User: A methionine sits at the end of a helix in the UPF0122 protein GX816_03985, from Erysipelotrichia, and both helices of an 83-residue minibinder reach it. Here are the sequences.

Target, possibly one domain of the protein: MKDNLALTKKYSELLDYYGSLLTISQKQIMSDYYLLDLSLSEISDNLKISRSAVLDTIRKASSKLESFETKMRLIEHFKSSKEKHDGMALSAIKELEGKVKNGI

Starting binder: GEEDEEERRQLRKARRILLAVINYLVRKIENASRRMERIRRSGGDEELYRQLREFRKFLEDEKENARGKFGDVLEDLAEAEED

The two are predicted to dock like this:
Amino acid sequence: MKDNLALTKKYSELLDYYGSLLTISQKQIMSDYYLLDLSLSEISDNLKISRSAVLDTIRKASSKLESFETKMRLIEHFKSSKEKHDGMALSAIKELEGKVKNGI
Amino acid sequence: GEEDEEERRQLRKARRILLAVINYLVRKIENASRRMERIRRSGGDEELYRQLREFRKFLEDEKENARGKFGDVLEDLAEAEED
């Protein structure tokens, strides 16, 4: 059972911005676990790999997502910028955020 | 090994995204500048001119921020390629 809503929200957001920087396999497993709320056992069964391999992938991908935000700080920047601006600036921030999320 | 090569691939993807962000901002700055010039020539809406000037400054600040992040990624990529 996943008990930490804050953690799910954190990695869902990281996947939105940085998921395209992961390998296809890493992104699939992270999405299954955090976005679709599948258990380690369900993911293991679906992909025909061990639970420990699924868990290892989640840990490594989570670390990479955190590292991308530490290095680039795009999520923090967009949140702060949207709070501080209106009008044309806010529209440009939202457009740019959308392009980042789509993995330009 | 394979883990190192994957890290390099991910850093190259980050570089591409940040360059695209910078290029987007350059285009928006150029457009704002052209709009300001048209208003200056026509003697038009002074308030819109001021808004565009502030918008362009915001875009320049955004570009500087993105260029900083781009530089950080280039440093990480250079270190990964040394190994």

Expert: That is the target's Met72. Every structure and outcome here is a model's prediction, not an experimental measurement. Each step makes replacements in the parent, the best binder so far, and is compared with it.

User: Consider lysine in place of Leu59, in the binder's second helix. Does it raise, lower or preserve predicted binding?

Expert: It lowers it sharply. Leu59 only grazes the target's Ala92, yet with lysine the complex has no reliable pose. A charge may be unwelcome beside this nonpolar patch, or leucine may support the binder's own fold.

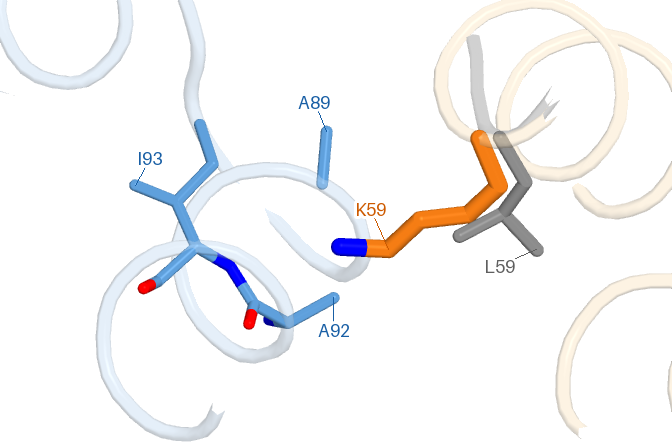
Lysine in place of Leu59, laid onto the parent's pose near target Ala89, Ala92 and Ile93, with the old side chain gray, the new one orange and target residues blue. Here and below, any dashes link polar atoms that lie close in one sampled model; some don't hold up in repeat predictions, and the text doesn't count them.

User: With proline in place of Phe55 and histidine in place of Leu59, both in the second helix, is less affinity predicted?

Expert: Yes, far less. Phe55 covers the target's Met88, Ala89 and Ala92, whereas proline reaches only Met88 and may distort the helix. Histidine, like leucine, just brushes Ala92. Contacts also shift along the first helix, and neither replacement can be blamed alone.

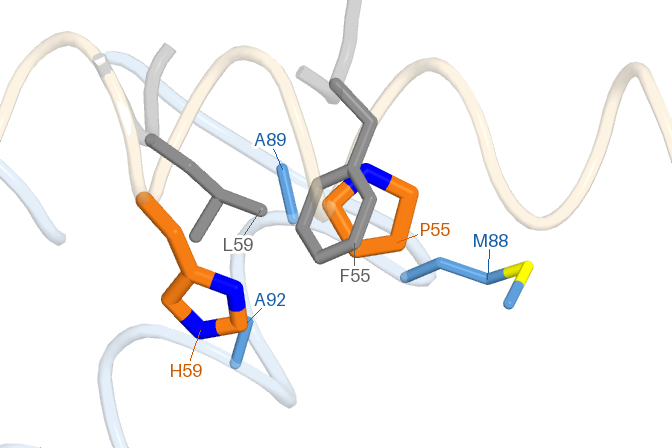
Proline in place of Phe55 and histidine in place of Leu59, with target Met88, Ala89 and Ala92.

User: Take phenylalanine in place of Tyr24, in the first helix, and leucine in place of Asn65, in the second. Is modelled binding tighter or looser?

Expert: Tighter, and this becomes the parent. Phenylalanine gives up tyrosine's hydrogen bond to the target's Glu95 but still lies against Glu95, Leu96 and Lys99. Leucine packs against the target's His77, which asparagine hardly reaches. The added nonpolar contact may help, though the two effects cannot be separated.

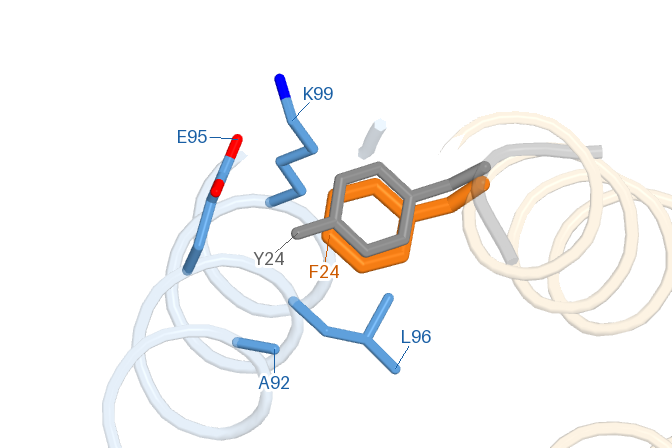
Phenylalanine in place of Tyr24, with target Ala92, Glu95, Leu96 and Lys99.

User: Is glutamine in place of Glu62, with phenylalanine in place of Leu65, a predicted improvement?

Expert: No, a step backward. Both second-helix positions keep their contacts with the target's His77, a hydrogen bond from 62 and packing from 65. The contacts leave the loss unexplained, although the missing charge or bulkier ring could matter.

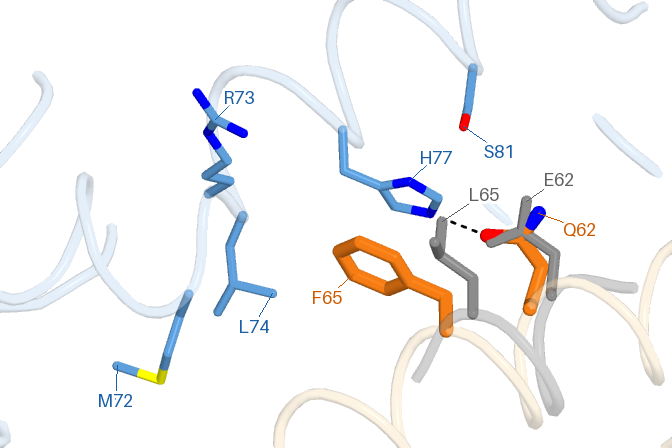
Glutamine in place of Glu62 and phenylalanine in place of Leu65, near target Leu74, His77 and Ser81.

User: Consider aspartate in place of Phe55 and tyrosine in place of Asp76, farther along the same helix. What happens to predicted binding?

Expert: It drops steeply, leaving no dependable pose. The parent's ring on the target's Met88, Ala89 and Ala92 is gone, as is the acid that pairs with its Lys71. A carboxylate on that nonpolar patch is plausibly costly, but tyrosine may contribute.

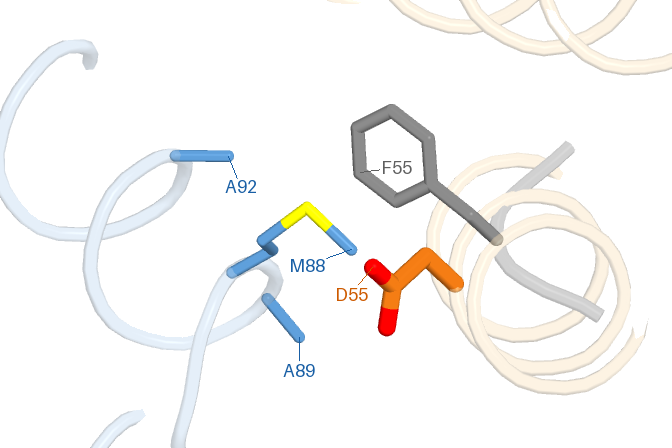
Aspartate in place of Phe55, with target Met88, Ala89 and Ala92.

User: Does aspartate in place of Gln10, in the first helix, leave less predicted affinity?

Expert: No, much more, and it is carried forward. Glutamine hydrogen-bonds to the backbone of the target's Leu21 and rests on Phe68. Aspartate keeps the Phe68 contact and adds packing and a salt bridge with Lys64, the likely source of the gain. Meanwhile the target's Lys71 switches partners, from binder Asp76 to Glu7.

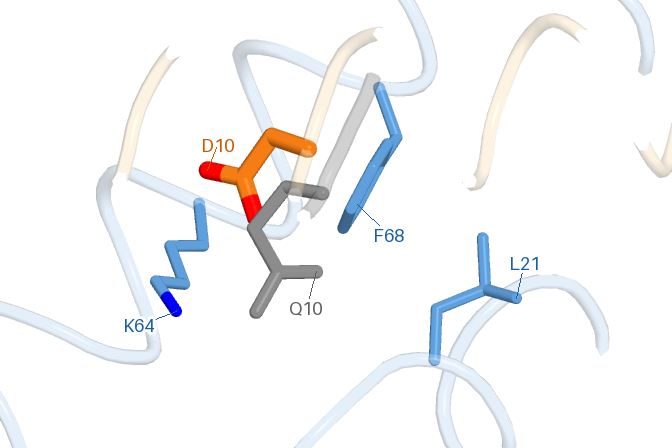
Aspartate in place of Gln10, with target Leu21, Lys64 and Phe68.

User: With tryptophan in place of Phe24 and valine in place of Lys69, in the second helix, is computed binding tighter or looser?

Expert: Neither, so the parent stays. Tryptophan keeps phenylalanine's contacts and adds the target's Ala92. Valine still touches the target's Met72 but loses lysine's hydrogen bond to its backbone. Either both changes matter little or they cancel.

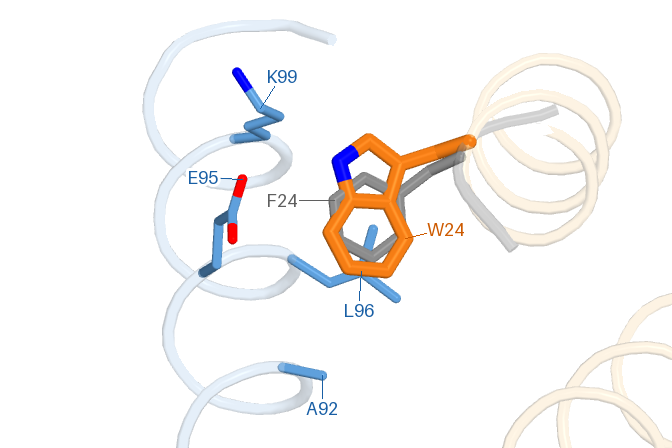
Tryptophan in place of Phe24, with target Ala92, Glu95, Leu96 and Lys99.

User: Is proline in place of Ala20, with phenylalanine in place of Leu52, expected to improve on the parent?

Expert: No, it falls far behind. Position 20, in the first helix, still meets the target's Ile104, and position 52, in the second, still meets Met88. Those contacts do not explain it. Proline lacks the backbone hydrogen a helix needs, so it is a suspect, though the larger ring may also fit poorly.

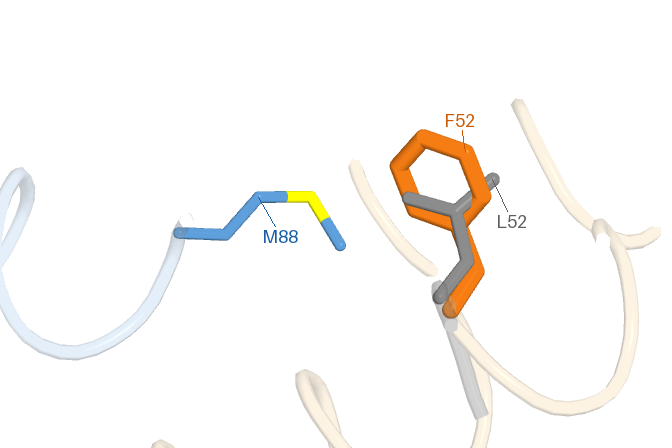
Phenylalanine in place of Leu52, with target Met88.

User: Consider leucine in place of Ile17 and tryptophan in place of Phe24, both in the first helix. Does predicted binding change?

Expert: It is about preserved, and the parent stands. Isoleucine touches the target's Leu21 and Met72, while leucine leaves Leu21 and meets the target's Tyr18, Met72, Leu74 and Ile104. Tryptophan again adds Ala92. Touching more residues brings no evident benefit.

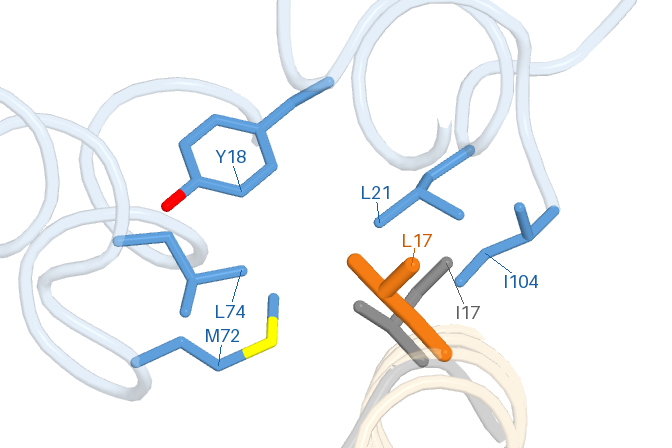
Leucine in place of Ile17, with target Tyr18, Leu21, Met72, Leu74 and Ile104.

User: With tyrosine in place of Arg35, in the first helix, and glutamate in place of Lys69, is less affinity expected?

Expert: Yes, much less. Arg35 only skims the target's Met88, tyrosine finds no lasting contact, and binder Leu52 loses Met88 too. Glutamate gives up lysine's packing and backbone hydrogen bond at the target's Met72. The valine variant tolerates losing that bond, so the negative charge or the tyrosine seems the likelier cause.

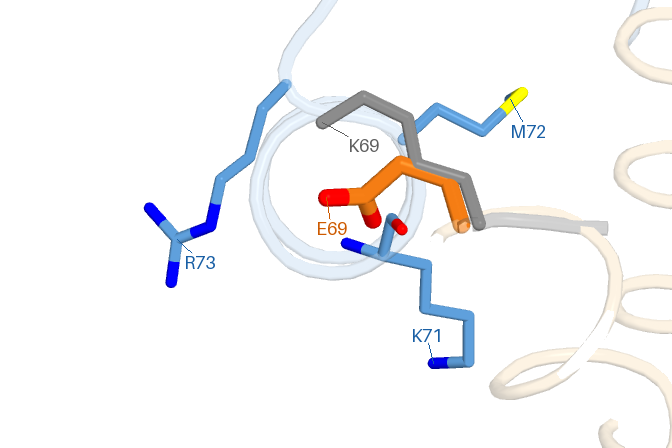
Glutamate in place of Lys69, with target Lys71, Met72 and Arg73.

User: Take lysine in place of Glu6 and asparagine in place of Leu18, both in the first helix. Is predicted binding tighter or looser?

Expert: Far looser. Glu6 forms a salt bridge with the target's Lys64, whereas lysine, probably repelled, holds no stable contact. Leu18 rests on the target's Met72, which polar asparagine scarcely reaches. Either loss could be responsible.

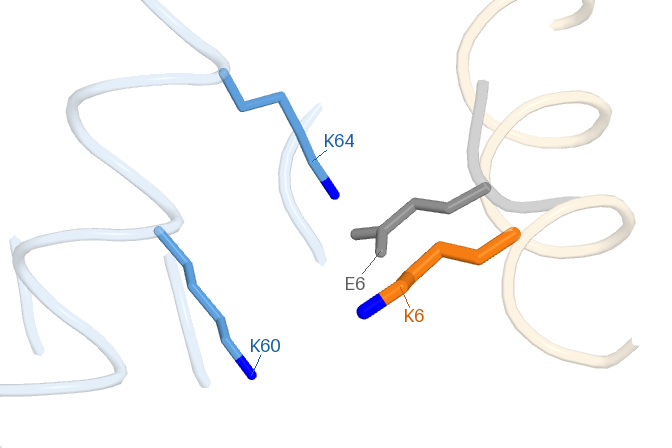
Lysine in place of Glu6, with target Lys60 and Lys64.

User: Is methionine in place of Ala14, with valine in place of Ile17, a computed improvement?

Expert: Yes, and it becomes the parent. In the first helix, Ala14 touches only the target's Met72, while methionine spreads across Phe68, Lys71 and Met72. Valine keeps isoleucine's contacts with the target's Leu21 and Met72, and binder Asp76 regains Lys71 from Glu7. Fuller nonpolar coverage is a plausible reason, though methionine is not tested alone.

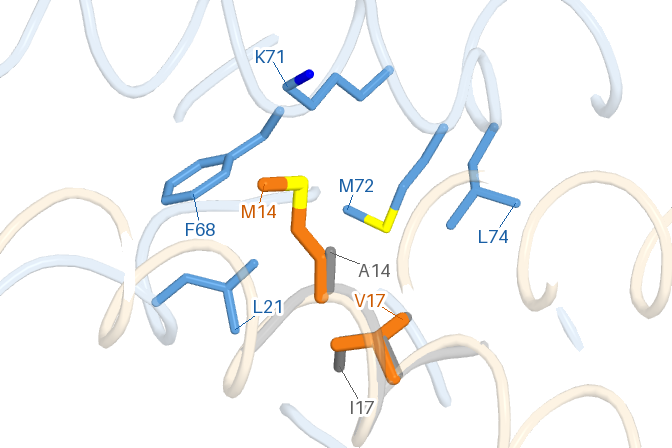
Methionine in place of Ala14 and valine in place of Ile17, with target Leu21, Phe68, Lys71 and Met72.

User: Consider valine in place of Leu65 and arginine in place of Lys69. Does predicted binding rise, fall or hold?

Expert: It holds, so neither is kept. Shorter valine loses the target's His77. Arginine hydrogen-bonds to the backbones of the target's Met72 and Arg73 and shifts its packing from Met72 to Arg73, bringing like charges close. Gains and losses may balance.

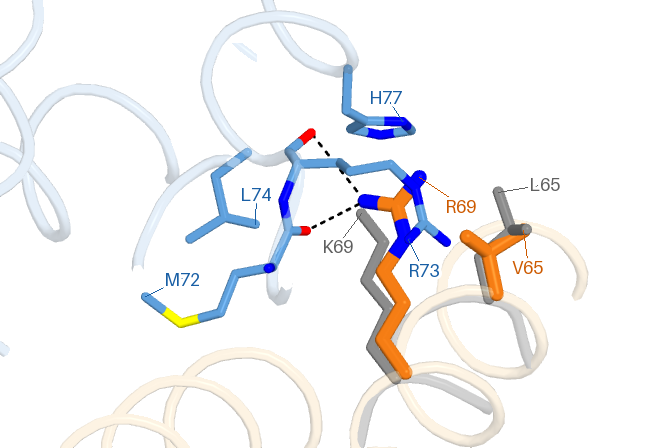
Valine in place of Leu65 and arginine in place of Lys69, with target Met72, Arg73 and His77.

User: Does isoleucine in place of Leu18, with threonine in place of Glu62, leave less modelled affinity?

Expert: Yes, less. Isoleucine still meets the target's Met72, but threonine appears too short to keep glutamate's hydrogen bond to His77. Binder Lys69 also loses its hold on Met72, so the cost may be spread around.

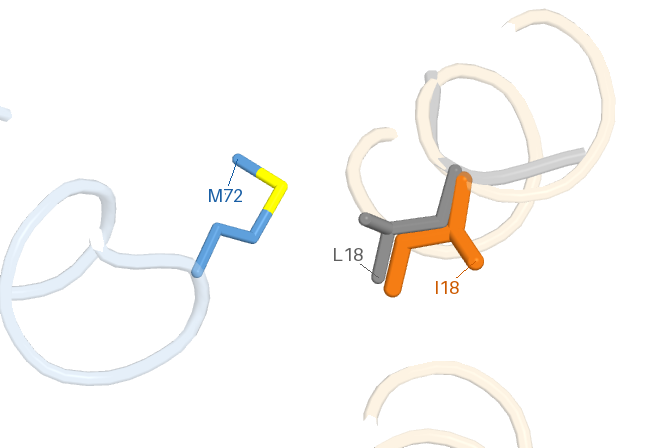
Isoleucine in place of Leu18, with target Met72.

User: With tryptophan in place of Asp10 and valine in place of Phe24, is expected binding tighter or looser?

Expert: Much looser, and the binder shifts on the target. Tryptophan touches the target's Leu21, Phe68, Lys71 and Met72 but forfeits the Lys64 salt bridge. Valine keeps the target's Leu96 and Lys99 but loses Glu95. The new bulk apparently cannot make up for these losses.

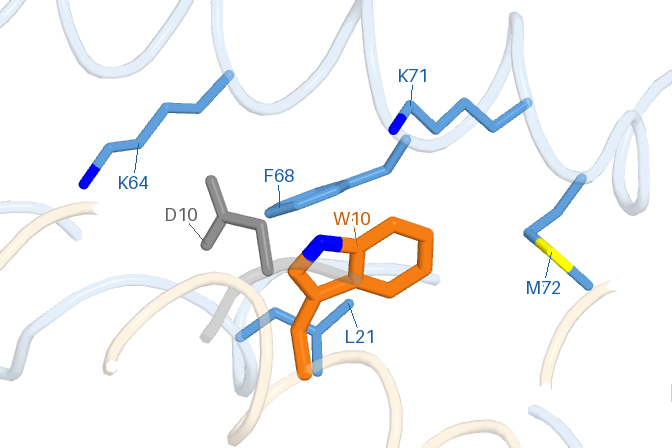
Tryptophan in place of Asp10, with target Leu21, Lys64, Phe68, Lys71 and Met72.

User: Is lysine in place of both Leu18 and Asp76 predicted to be an improvement?

Expert: No, a setback. At 18, packing against the target's Met72 dwindles to a graze, and at 76, the salt bridge with its Lys71 disappears. Extra positive charge probably suits this lysine-rich stretch of the target poorly.

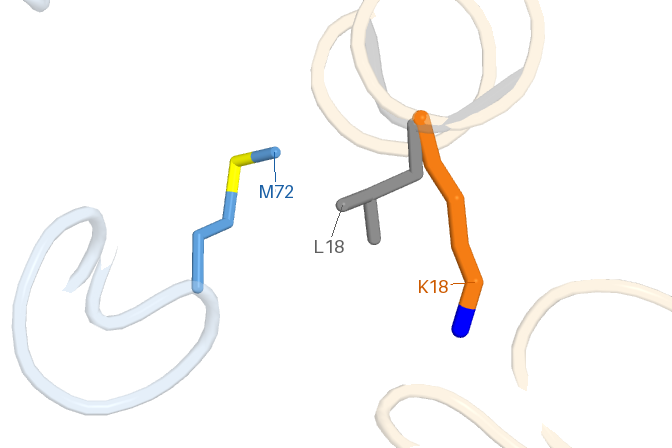
Lysine in place of Leu18, with target Met72.

User: Consider asparagine in place of Val21, in the first helix, and glutamate in place of Asp76. How does predicted binding respond?

Expert: It stays about level, and the parent remains. Asparagine, although polar, sits against the target's Leu96 as valine does. Glutamate keeps the salt bridge with the target's Lys71 and adds packing there, while binder Leu11 loses that contact.

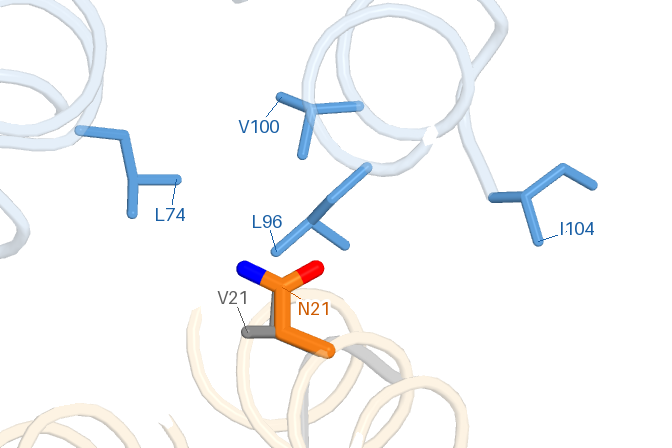
Asparagine in place of Val21, with target Leu74, Leu96, Val100 and Ile104.

User: Does leucine in place of Phe70, in the second helix, leave less computed affinity?

Expert: No, about the same, so it is not kept. Neither side chain makes lasting contact with the target, which probably explains the indifference.

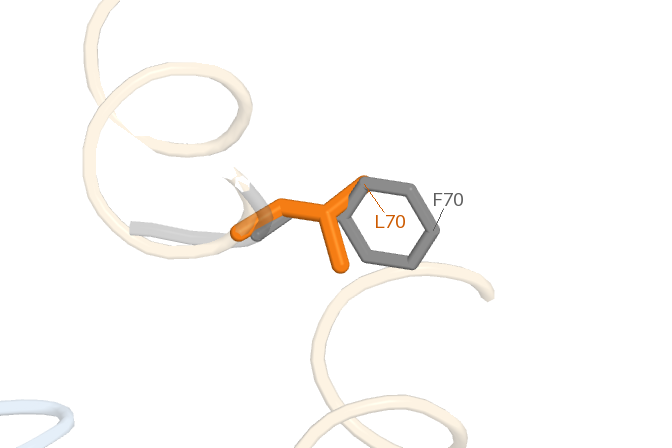
Leucine in place of Phe70, with no target residue near enough to be drawn.

User: With methionine in place of Val17, is predicted binding tighter or looser?

Expert: Neither, and valine stays. Methionine keeps the target's Leu21 and Met72 and extends to its Tyr18, Leu74 and Val100. This spot seems to accept nonpolar side chains of several sizes without rewarding extra reach.

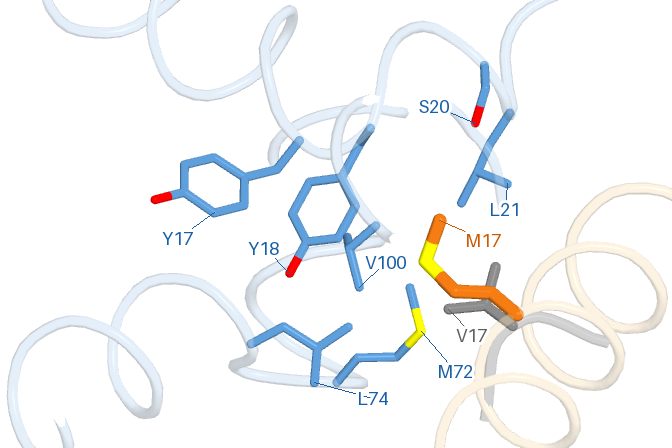
Methionine in place of Val17, with target Tyr18, Leu21, Met72, Leu74 and Val100.

User: Which design comes out best?

Expert: The one carrying Asp10, Met14, Val17, Phe24 and Leu65. It is predicted to bind far better than the starting design, with a confidently modelled interface.

Its sequence is: GEEDEEERRDLRKMRRVLLAVINFLVRKIENASRRMERIRRSGGDEELYRQLREFRKFLEDEKELARGKFGDVLEDLAEAEED

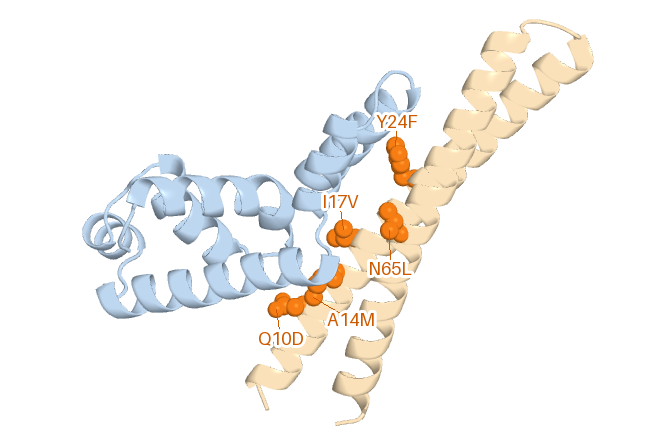
The final complex, with the target pale blue, the binder pale orange and side chains that differ from the start shown as orange spheres.

User: What does this target want from a binder?

Expert: The predictions favor acids facing its lysines, above all aspartate at binder position 10, alongside Glu6, for Lys64. Either acid serves at 76 for Lys71. Around the target's Met72 they favor nonpolar side chains: methionine at 14, leucine at 18 and any of several sizes at 17.

Farther along, they favor an aromatic ring at 24 against the target's Leu96 and Lys99, and phenylalanine at 55 over Met88, Ala89 and Ala92. Binder Leu52 and Phe58 flank that patch, while Glu62 and Leu65 meet the target's His77.

They argue against prolines within the helices, charge at 55 or 59, lysine facing the target's lysines, glutamate at 69, and bulk at 10 that costs the salt bridge. Most of these lessons come from paired replacements, so the firmest are aspartate at 10 and avoiding lysine at 59.